# Fitting a minibinder to a glutaredoxin domain

The surface our binder covers is mostly helical. It offers leucine, threonine and tyrosine side chains to pack against, with an arginine on one flank and an aspartate in an adjoining loop. It belongs to a glutaredoxin domain-containing protein from Blepharisma stoltei.

Here is the target: MGAYCCSSQEPTRDDFSIENEVKDSNVVVFSKPGCTDSLRAKTLLYSIDALPKVIEVNKRTYYLKEKLKLETKQESFPYVFIAGKFIGGYEELQNQINKGTIQKMLKDENNKQTQ

And here is our starting minibinder, 94 residues long: QNAREFLKEAKKLLKSGLSLKEIAERVAKAFKKYKKSLTKEVVKEFAKAMKELAKKDKSLRRMVKLLEETLNKISPIDVMSAFVEVLVVRGKNQ

Predicted starting complex, target first:
Amino acid sequence: MGAYCCSSQEPTRDDFSIENEVKDSNVVVFSKPGCTDSLRAKTLLYSIDALPKVIEVNKRTYYLKEKLKLETKQESFPYVFIAGKFIGGYEELQNQINKGTIQKMLKDENNKQTQ
Amino acid sequence: QNAREFLKEAKKLLKSGLSLKEIAERVAKAFKKYKKSLTKEVVKEFAKAMKELAKKDKSLRRMVKLLEETLNKISPIDVMSAFVEVLVVRGKNQ
Repeated sequence: MGAYCCSSQEPTRDDFSIENEVKDSNVVVFSKPGCTDSLRAKTLLYSIDALPKVIEVNKRTYYLKEKLKLETKQESFPYVFIAGKFIGGYEELQNQINKGTIQKMLKDENNKQTQ
Repeated sequence: QNAREFLKEAKKLLKSGLSLKEIAERVAKAFKKYKKSLTKEVVKEFAKAMKELAKKDKSLRRMVKLLEETLNKISPIDVMSAFVEVLVVRGKNQ
């Protein structure tokens, strides 16, 4: 029970599920440190008062990138999820915000929760 | 030197009483002109000036907060590029 070493095990890799991470928040952004498009996406969401849950993907958690690629078919950061649905990266998010789609999705989700 | 010129021009625009659209467009133009010389210190002063503009605009306050939080992690040029781009988008949508 003491200080046995489990560093050779990586249970956090196997415990991570994209589905679990996106189900608890209406706005989720998987972000890469130093990525300008990731910053743009976060800033854009703030500009419409849609505060994101940000999951930073770095060298230690890069296995998340493989999972994201497999599930979304997208190669590049950021990965934006709204109400559990994959939107895409920064340009896709911007297009959908300009159309009012993101705002409607969030409004519809909020109405479900207030019932 | 060029960083000080950006800051001087940006501060003037932020206090000008112009619409957000016009401010955003002119700040973007100044940024493009002076961006290679931007420093962390200049960006911090820009953020401070933006807070005054954002007093009655919750979304702008949050954008400025993100700018400040990110400045230690991303270069001043990249942080400002992202902020200015979104500011222009927001200005067009007002």

Every structure and outcome we discuss is a prediction, with no measured affinity behind it.

The binder presents its fourth and fifth helices. On helix 4, M63, L66 and T70 lie along the target's helix from L39 to S47, while R62 forms a salt bridge with target D49. In the connecting loop, I74 covers target G34 and L39. On helix 5, A82 and V86 meet the same target helix, and E85 reaches target R40 and Y90.

Each mutant is built on the running best and compared with it, and its changes are kept only if it comes out ahead.

## 1. N93H

We begin with N93H, which is predicted to be neutral. Near the end of binder helix 5, the asparagine has no stable partner. Histidine rests against target I48 and hydrogen-bonds to D49, but other contacts come and go, and the gains may simply offset the losses. We keep the starting design.

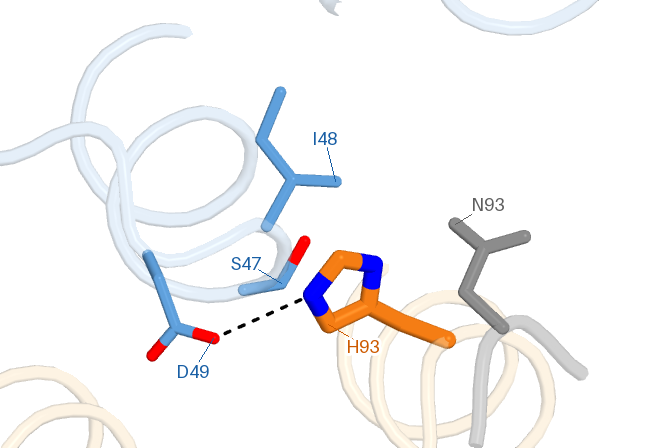
N93H near target S47, I48 and D49, with the old binder laid onto the new pose, the old side chain gray, the new one orange and target residues blue. The close-ups each come from a single predicted structure, whose polar contacts are dashed; some don't hold up in repeat predictions, and the text doesn't count them.

## 2. D78E and E85K

Together, D78E and E85K are expected to hurt badly. Binder E78 gains a hydrogen bond to target T36, but lysine at 85 gives up the salt bridge to target R40 and the hydrogen bond to Y90. A positive charge beside that arginine is a plausible culprit, though we cannot separate the changes.

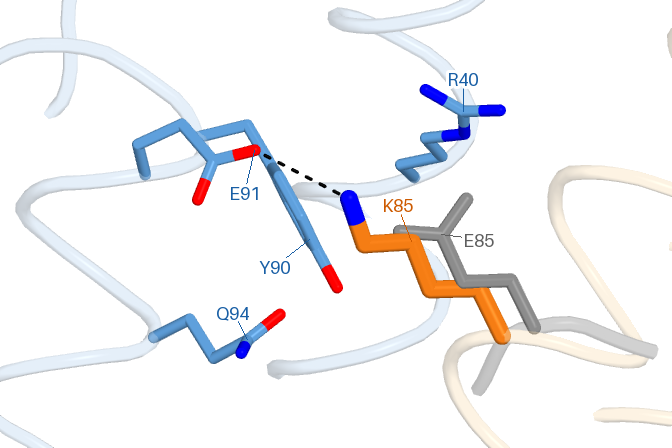
E85K with target R40, Y90, E91 and Q94.

## 3. L66I and A82L

Next come L66I and A82L, predicted to be severely damaging. Binder L66 normally nestles among target L39, K42, T43 and Y46, and A82 sits against target L39 and R40. The mutant cannot be placed reliably. Isoleucine branches closer to the backbone and leucine is much bulkier than alanine, so either could spoil a close fit.

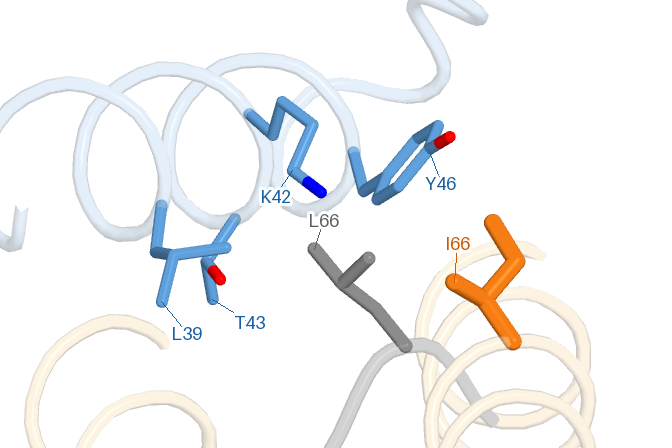
L66I among target L39, K42, T43 and Y46.

## 4. V79F

On its own, V79F is predicted to be highly deleterious. This valine on binder helix 5 only grazes target L39, yet with phenylalanine no dependable arrangement of the complex emerges. Perhaps there is no room for a ring: a light contact need not mean an empty pocket.

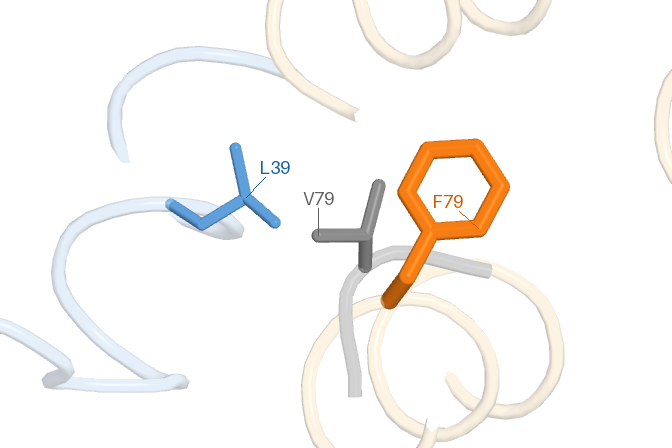
V79F beside target L39.

## 5. K73L and G91A

The combination of K73L and G91A is predicted to be beneficial. Neither original binder residue holds a target contact; afterwards, L73 just brushes target G34 and A91 still has no partner. Binder R90 trades its hydrogen bond to the backbone of target S47 for packing. These contacts explain little, although alanine may steady helix 5 better than glycine. This mutant becomes the running best.

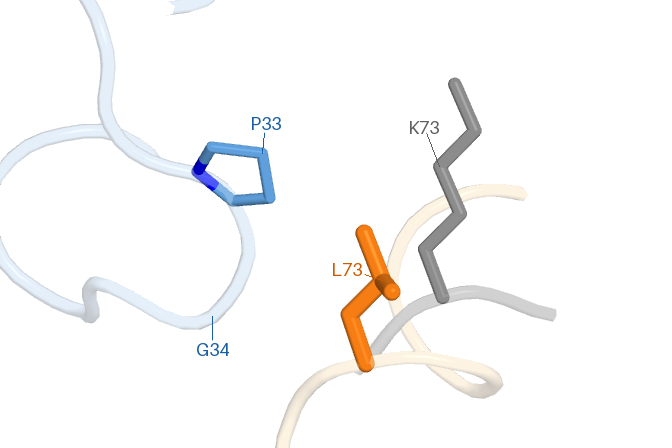
K73L near target P33 and G34.

## 6. L87F

Now L87F, which is expected to hurt. Neither leucine nor phenylalanine at this position on binder helix 5 engages the target, so the contacts offer no explanation. The larger side chain might disturb the binder's own packing.

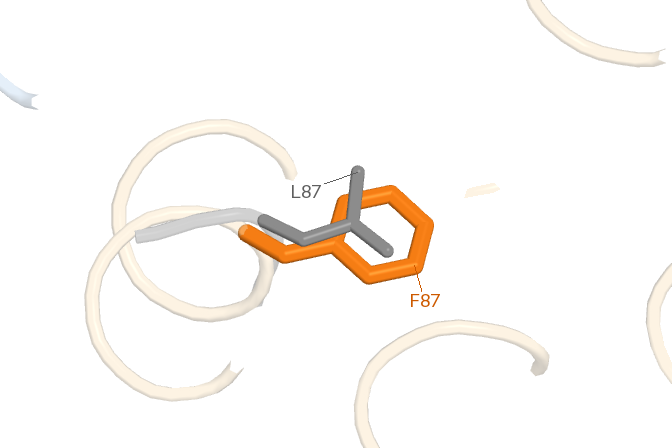
L87F, with no target residue close enough to draw.

## 7. I74R and S81L

Pairing I74R with S81L is predicted to be strongly damaging. In the binder's loop, arginine still meets target G34 but loses L39. Leucine at 81 exchanges a faint touch on target R40 for one on T36. Elsewhere, binder L66 leaves target L39 and binder E85 leaves target Y90. Uncovering the hydrophobic L39 may be part of the cost.

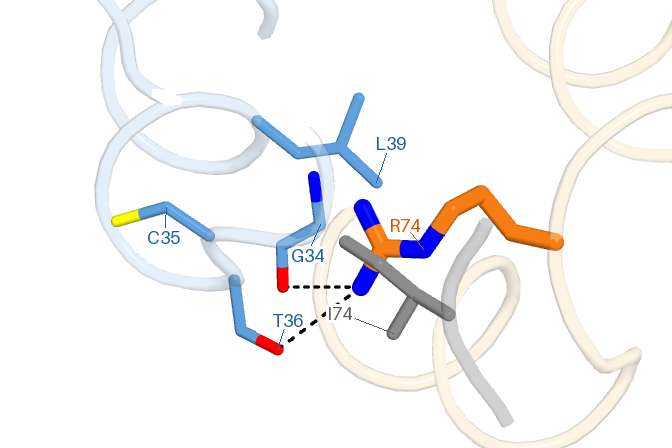
I74R with target G34, C35, T36 and L39.

## 8. L66I and R90E

The mutant carrying L66I and R90E is expected to hurt greatly. Beforehand, binder L66 lies against the target helix and binder R90 against target S47; afterwards, the binder's position is uncertain. Both mutants containing L66I fare poorly, but neither isolates it. Glutamate might also be unwelcome near the target's acidic D49.

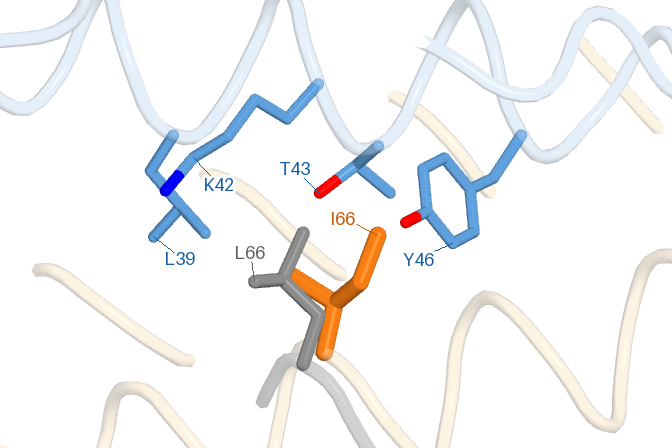
L66I with target L39, K42, T43 and Y46.

## 9. A82G and V89A

With A82G and V89A, the effect is predicted to be very deleterious. Binder A82 has been resting on target L39, and V89 on target Q94. Their smaller replacements only skim target R40 and Q94, respectively. Lost packing probably contributes, and glycine may also loosen the helix.

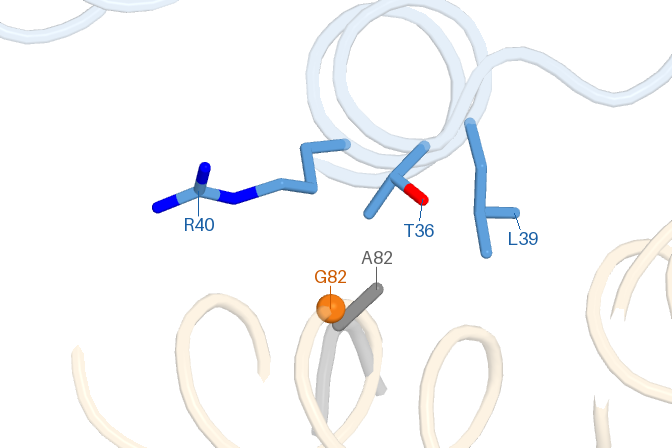
A82G near target T36, L39 and R40.

## 10. I74V and E85T

Take I74V with E85T: this is predicted to be severely damaging. The shorter valine keeps target G34 but no longer reaches L39. Threonine loses the glutamate's links to target R40 and Y90. The whole binder shifts, breaking the salt bridge from its R62 to target D49 and bringing its D57 near that like charge. Either change could set off the movement.

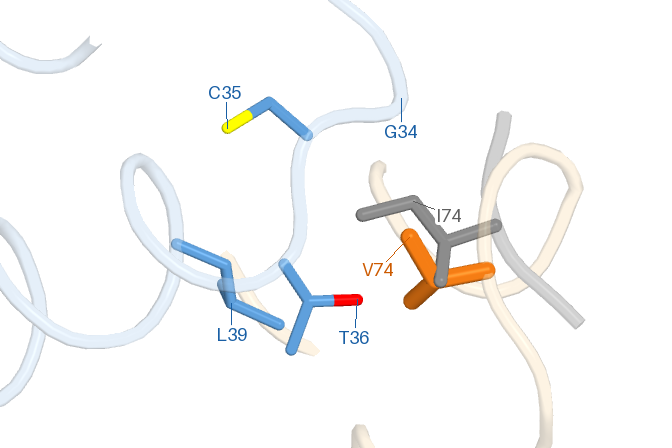
I74V beside target G34, C35, T36 and L39.

## 11. L66M

The single change L66M is predicted to be deleterious. Methionine preserves the leucine's packing with target L39 and Y46 but lets go of K42 and T43. Both side chains are hydrophobic, so we can infer that shape matters here, with the forked leucine filling the site better than a slender, flexible chain.

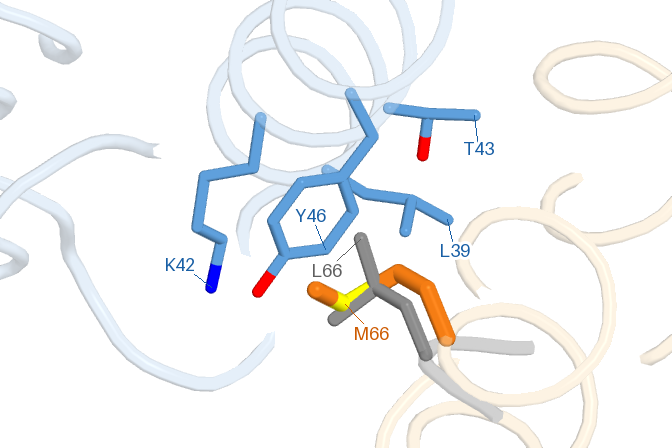
L66M among target L39, K42, T43 and Y46.

## 12. K32E and S59G

Combining K32E and S59G is expected to hurt. Binder position 32 has no lasting target contact either way, while glycine at 59 turns packing on target S47 into a glancing touch. Binder K58 gains a salt bridge to target D49, but binder L66 and I74 both lose target L39. A more flexible helix 4 could be responsible, though K32E may contribute.

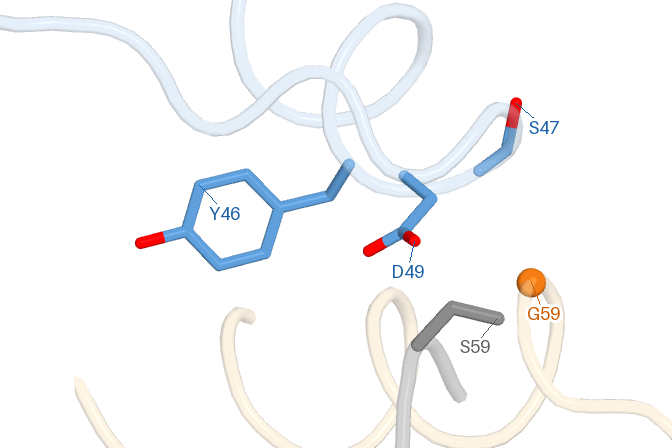
S59G near target Y46, S47 and D49.

## 13. T70V and R90H

T70V together with R90H is predicted to be tolerated. Valine lies against target L39 as threonine does. Histidine keeps the packing on target S47 and adds a hydrogen bond to its backbone. Each replacement seems to do much the same job as before, and the running best is unchanged.

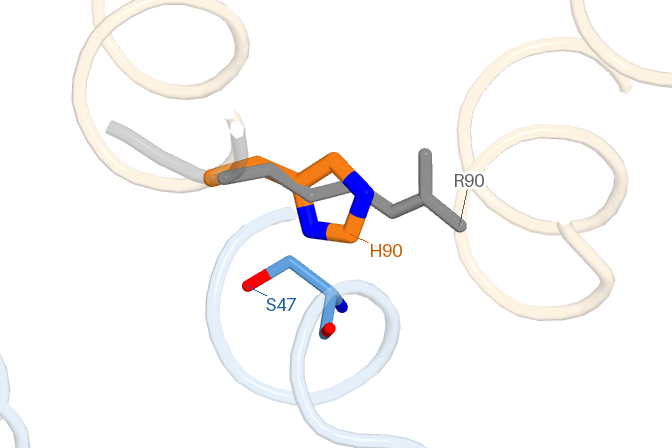
R90H beside target S47.

## 14. V86T and R90E

We move to V86T and R90E, predicted to be highly damaging. Binder V86 ordinarily sits on target T43 and L44, and binder R90 on target S47, but this mutant yields no trustworthy complex. Threonine would put a hydroxyl against a largely nonpolar patch, while glutamate reverses a charge. We cannot apportion the blame.

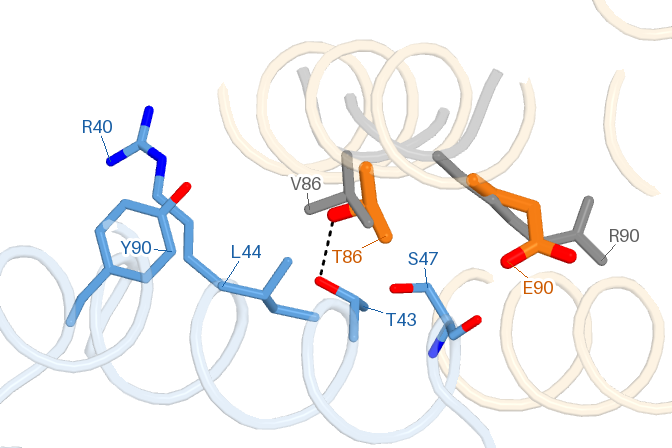
V86T and R90E with target R40, T43, L44, S47 and Y90.

## 15. T70N

By itself, T70N is predicted to be advantageous. Asparagine meets target L39 just as threonine does, so the differences lie elsewhere. Binder S59 gains hydrogen bonds to target D49 and the Y46 backbone, and binder E85 gains one to target Q94. These may outweigh the losses, which include binder R62's salt bridge to D49 and binder L66's contact with L39. We carry T70N forward.

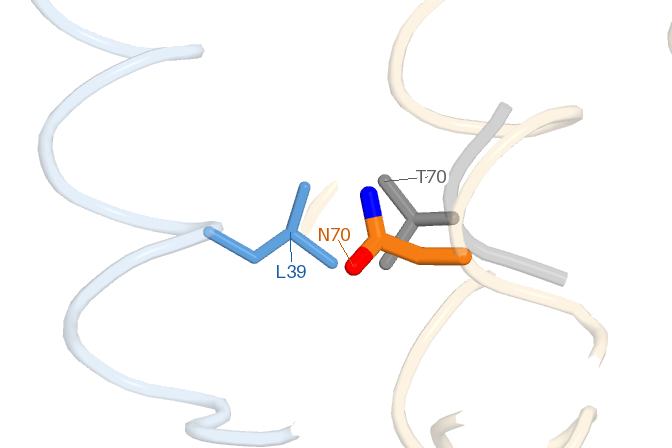
T70N beside target L39.

## 16. R62L and V79D

R62L with V79D is expected to hurt severely. Leucine retains the arginine's packing on target Y46 and L51, and aspartate, like valine, only grazes target L39. However, the hydrogen bonds just gained by binder S59 and E85 disappear. A carboxylate beside a hydrophobic patch may be costly, as may losing a positive charge near target D49.

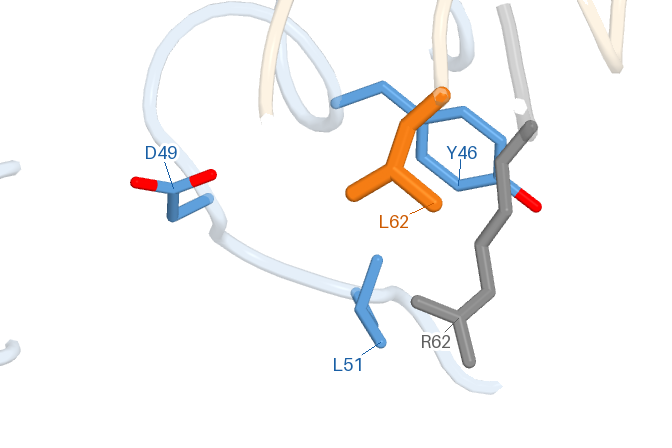
R62L with target Y46, D49 and L51.

## 17. L66D and I74V

The changes L66D and I74V are predicted to be strongly deleterious. In the running best, binder L66 covers target K42, T43 and Y46, and binder I74 covers target G34 and L39. The mutant's placement is too uncertain to read. Burying a charged aspartate is probably expensive, and shortening the loop residue may add to the cost.

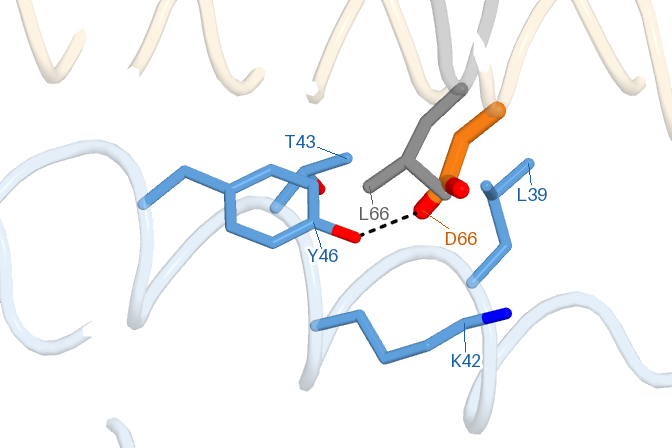
L66D among target L39, K42, T43 and Y46.

## 18. A3S and V86A

Together, A3S and V86A are expected to help. Binder position 3 has no stable target contact before or after, and alanine at 86 still meets target T43 and L44. Binder D78 now settles against target T36 and binder A82 against target R40, although E85 loses its salt bridge to that arginine. The smaller alanine may let helix 5 sit closer, but A3S could contribute too. Both join the running best.

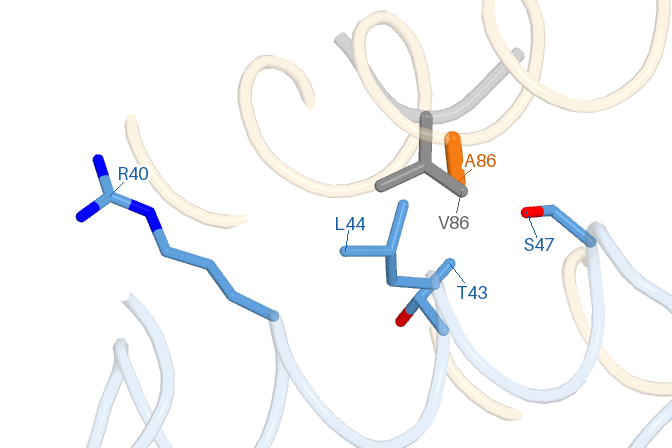
V86A with target R40, T43, L44 and S47.

## 19. M63R and L66G

M63R combined with L66G is predicted to be very damaging. Between them, binder M63 and L66 cover target K42, T43, Y46 and S47, and without them no reliable complex appears. Arginine brings charge to that patch, while glycine removes a side chain and tends to weaken helices. Either could undo the packing, and we keep the running best.

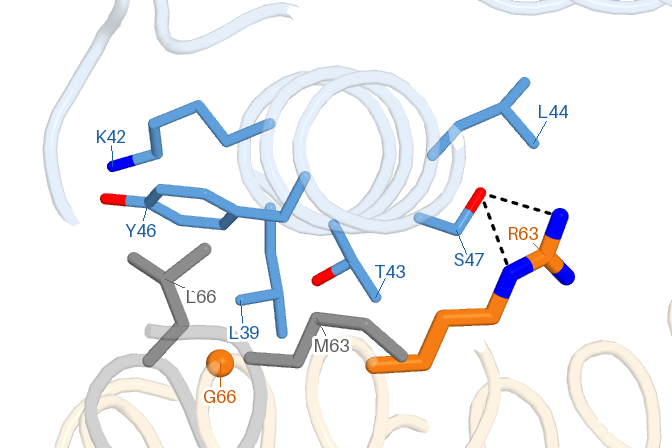
M63R and L66G with target L39, K42, T43, L44, Y46 and S47.

## What this target wants from a binder

The overall best is mutant 18, carrying A3S, T70N, K73L, V86A and G91A. It is predicted to be far better than the start, and its interface is modelled with confidence.

Here is its sequence: QNSREFLKEAKKLLKSGLSLKEIAERVAKAFKKYKKSLTKEVVKEFAKAMKELAKKDKSLRRMVKLLEENLNLISPIDVMSAFVEALVVRAKNQ

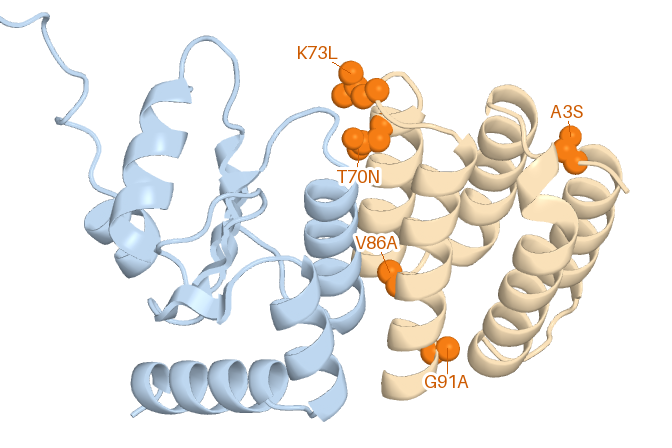
The whole final complex, with the target pale blue, the binder pale orange and side chains that differ from the start as orange spheres.

The predictions favor a closely fitted hydrophobic face over the target helix from L39 to S47. On binder helix 4, that means leucine at 66, where even methionine falls short, alongside M63. In the loop, isoleucine at 74 reaches target L39 where valine and arginine do not. On helix 5, the best design uses compact side chains: valine at 79, alanine at 82 and 86, and valine at 89.

Around that face, the predictions favor polar partners. Binder S59 hydrogen-bonds to target D49 and the Y46 backbone, and binder E85 to target Y90 and Q94. Binder R90 meets target S47 and D49, though a mutant with histidine there is tolerated. At binder position 70, asparagine is preferred to threonine. Individual salt bridges seem negotiable, since some improvements come with the loss of one.

As for what to avoid, the predictions argue against phenylalanine at binder positions 79 and 87. More tentatively, because the evidence comes from paired changes, they disfavor charges on the hydrophobic face, glycine in the contacting helices, lysine or threonine at 85, and glutamate at 90.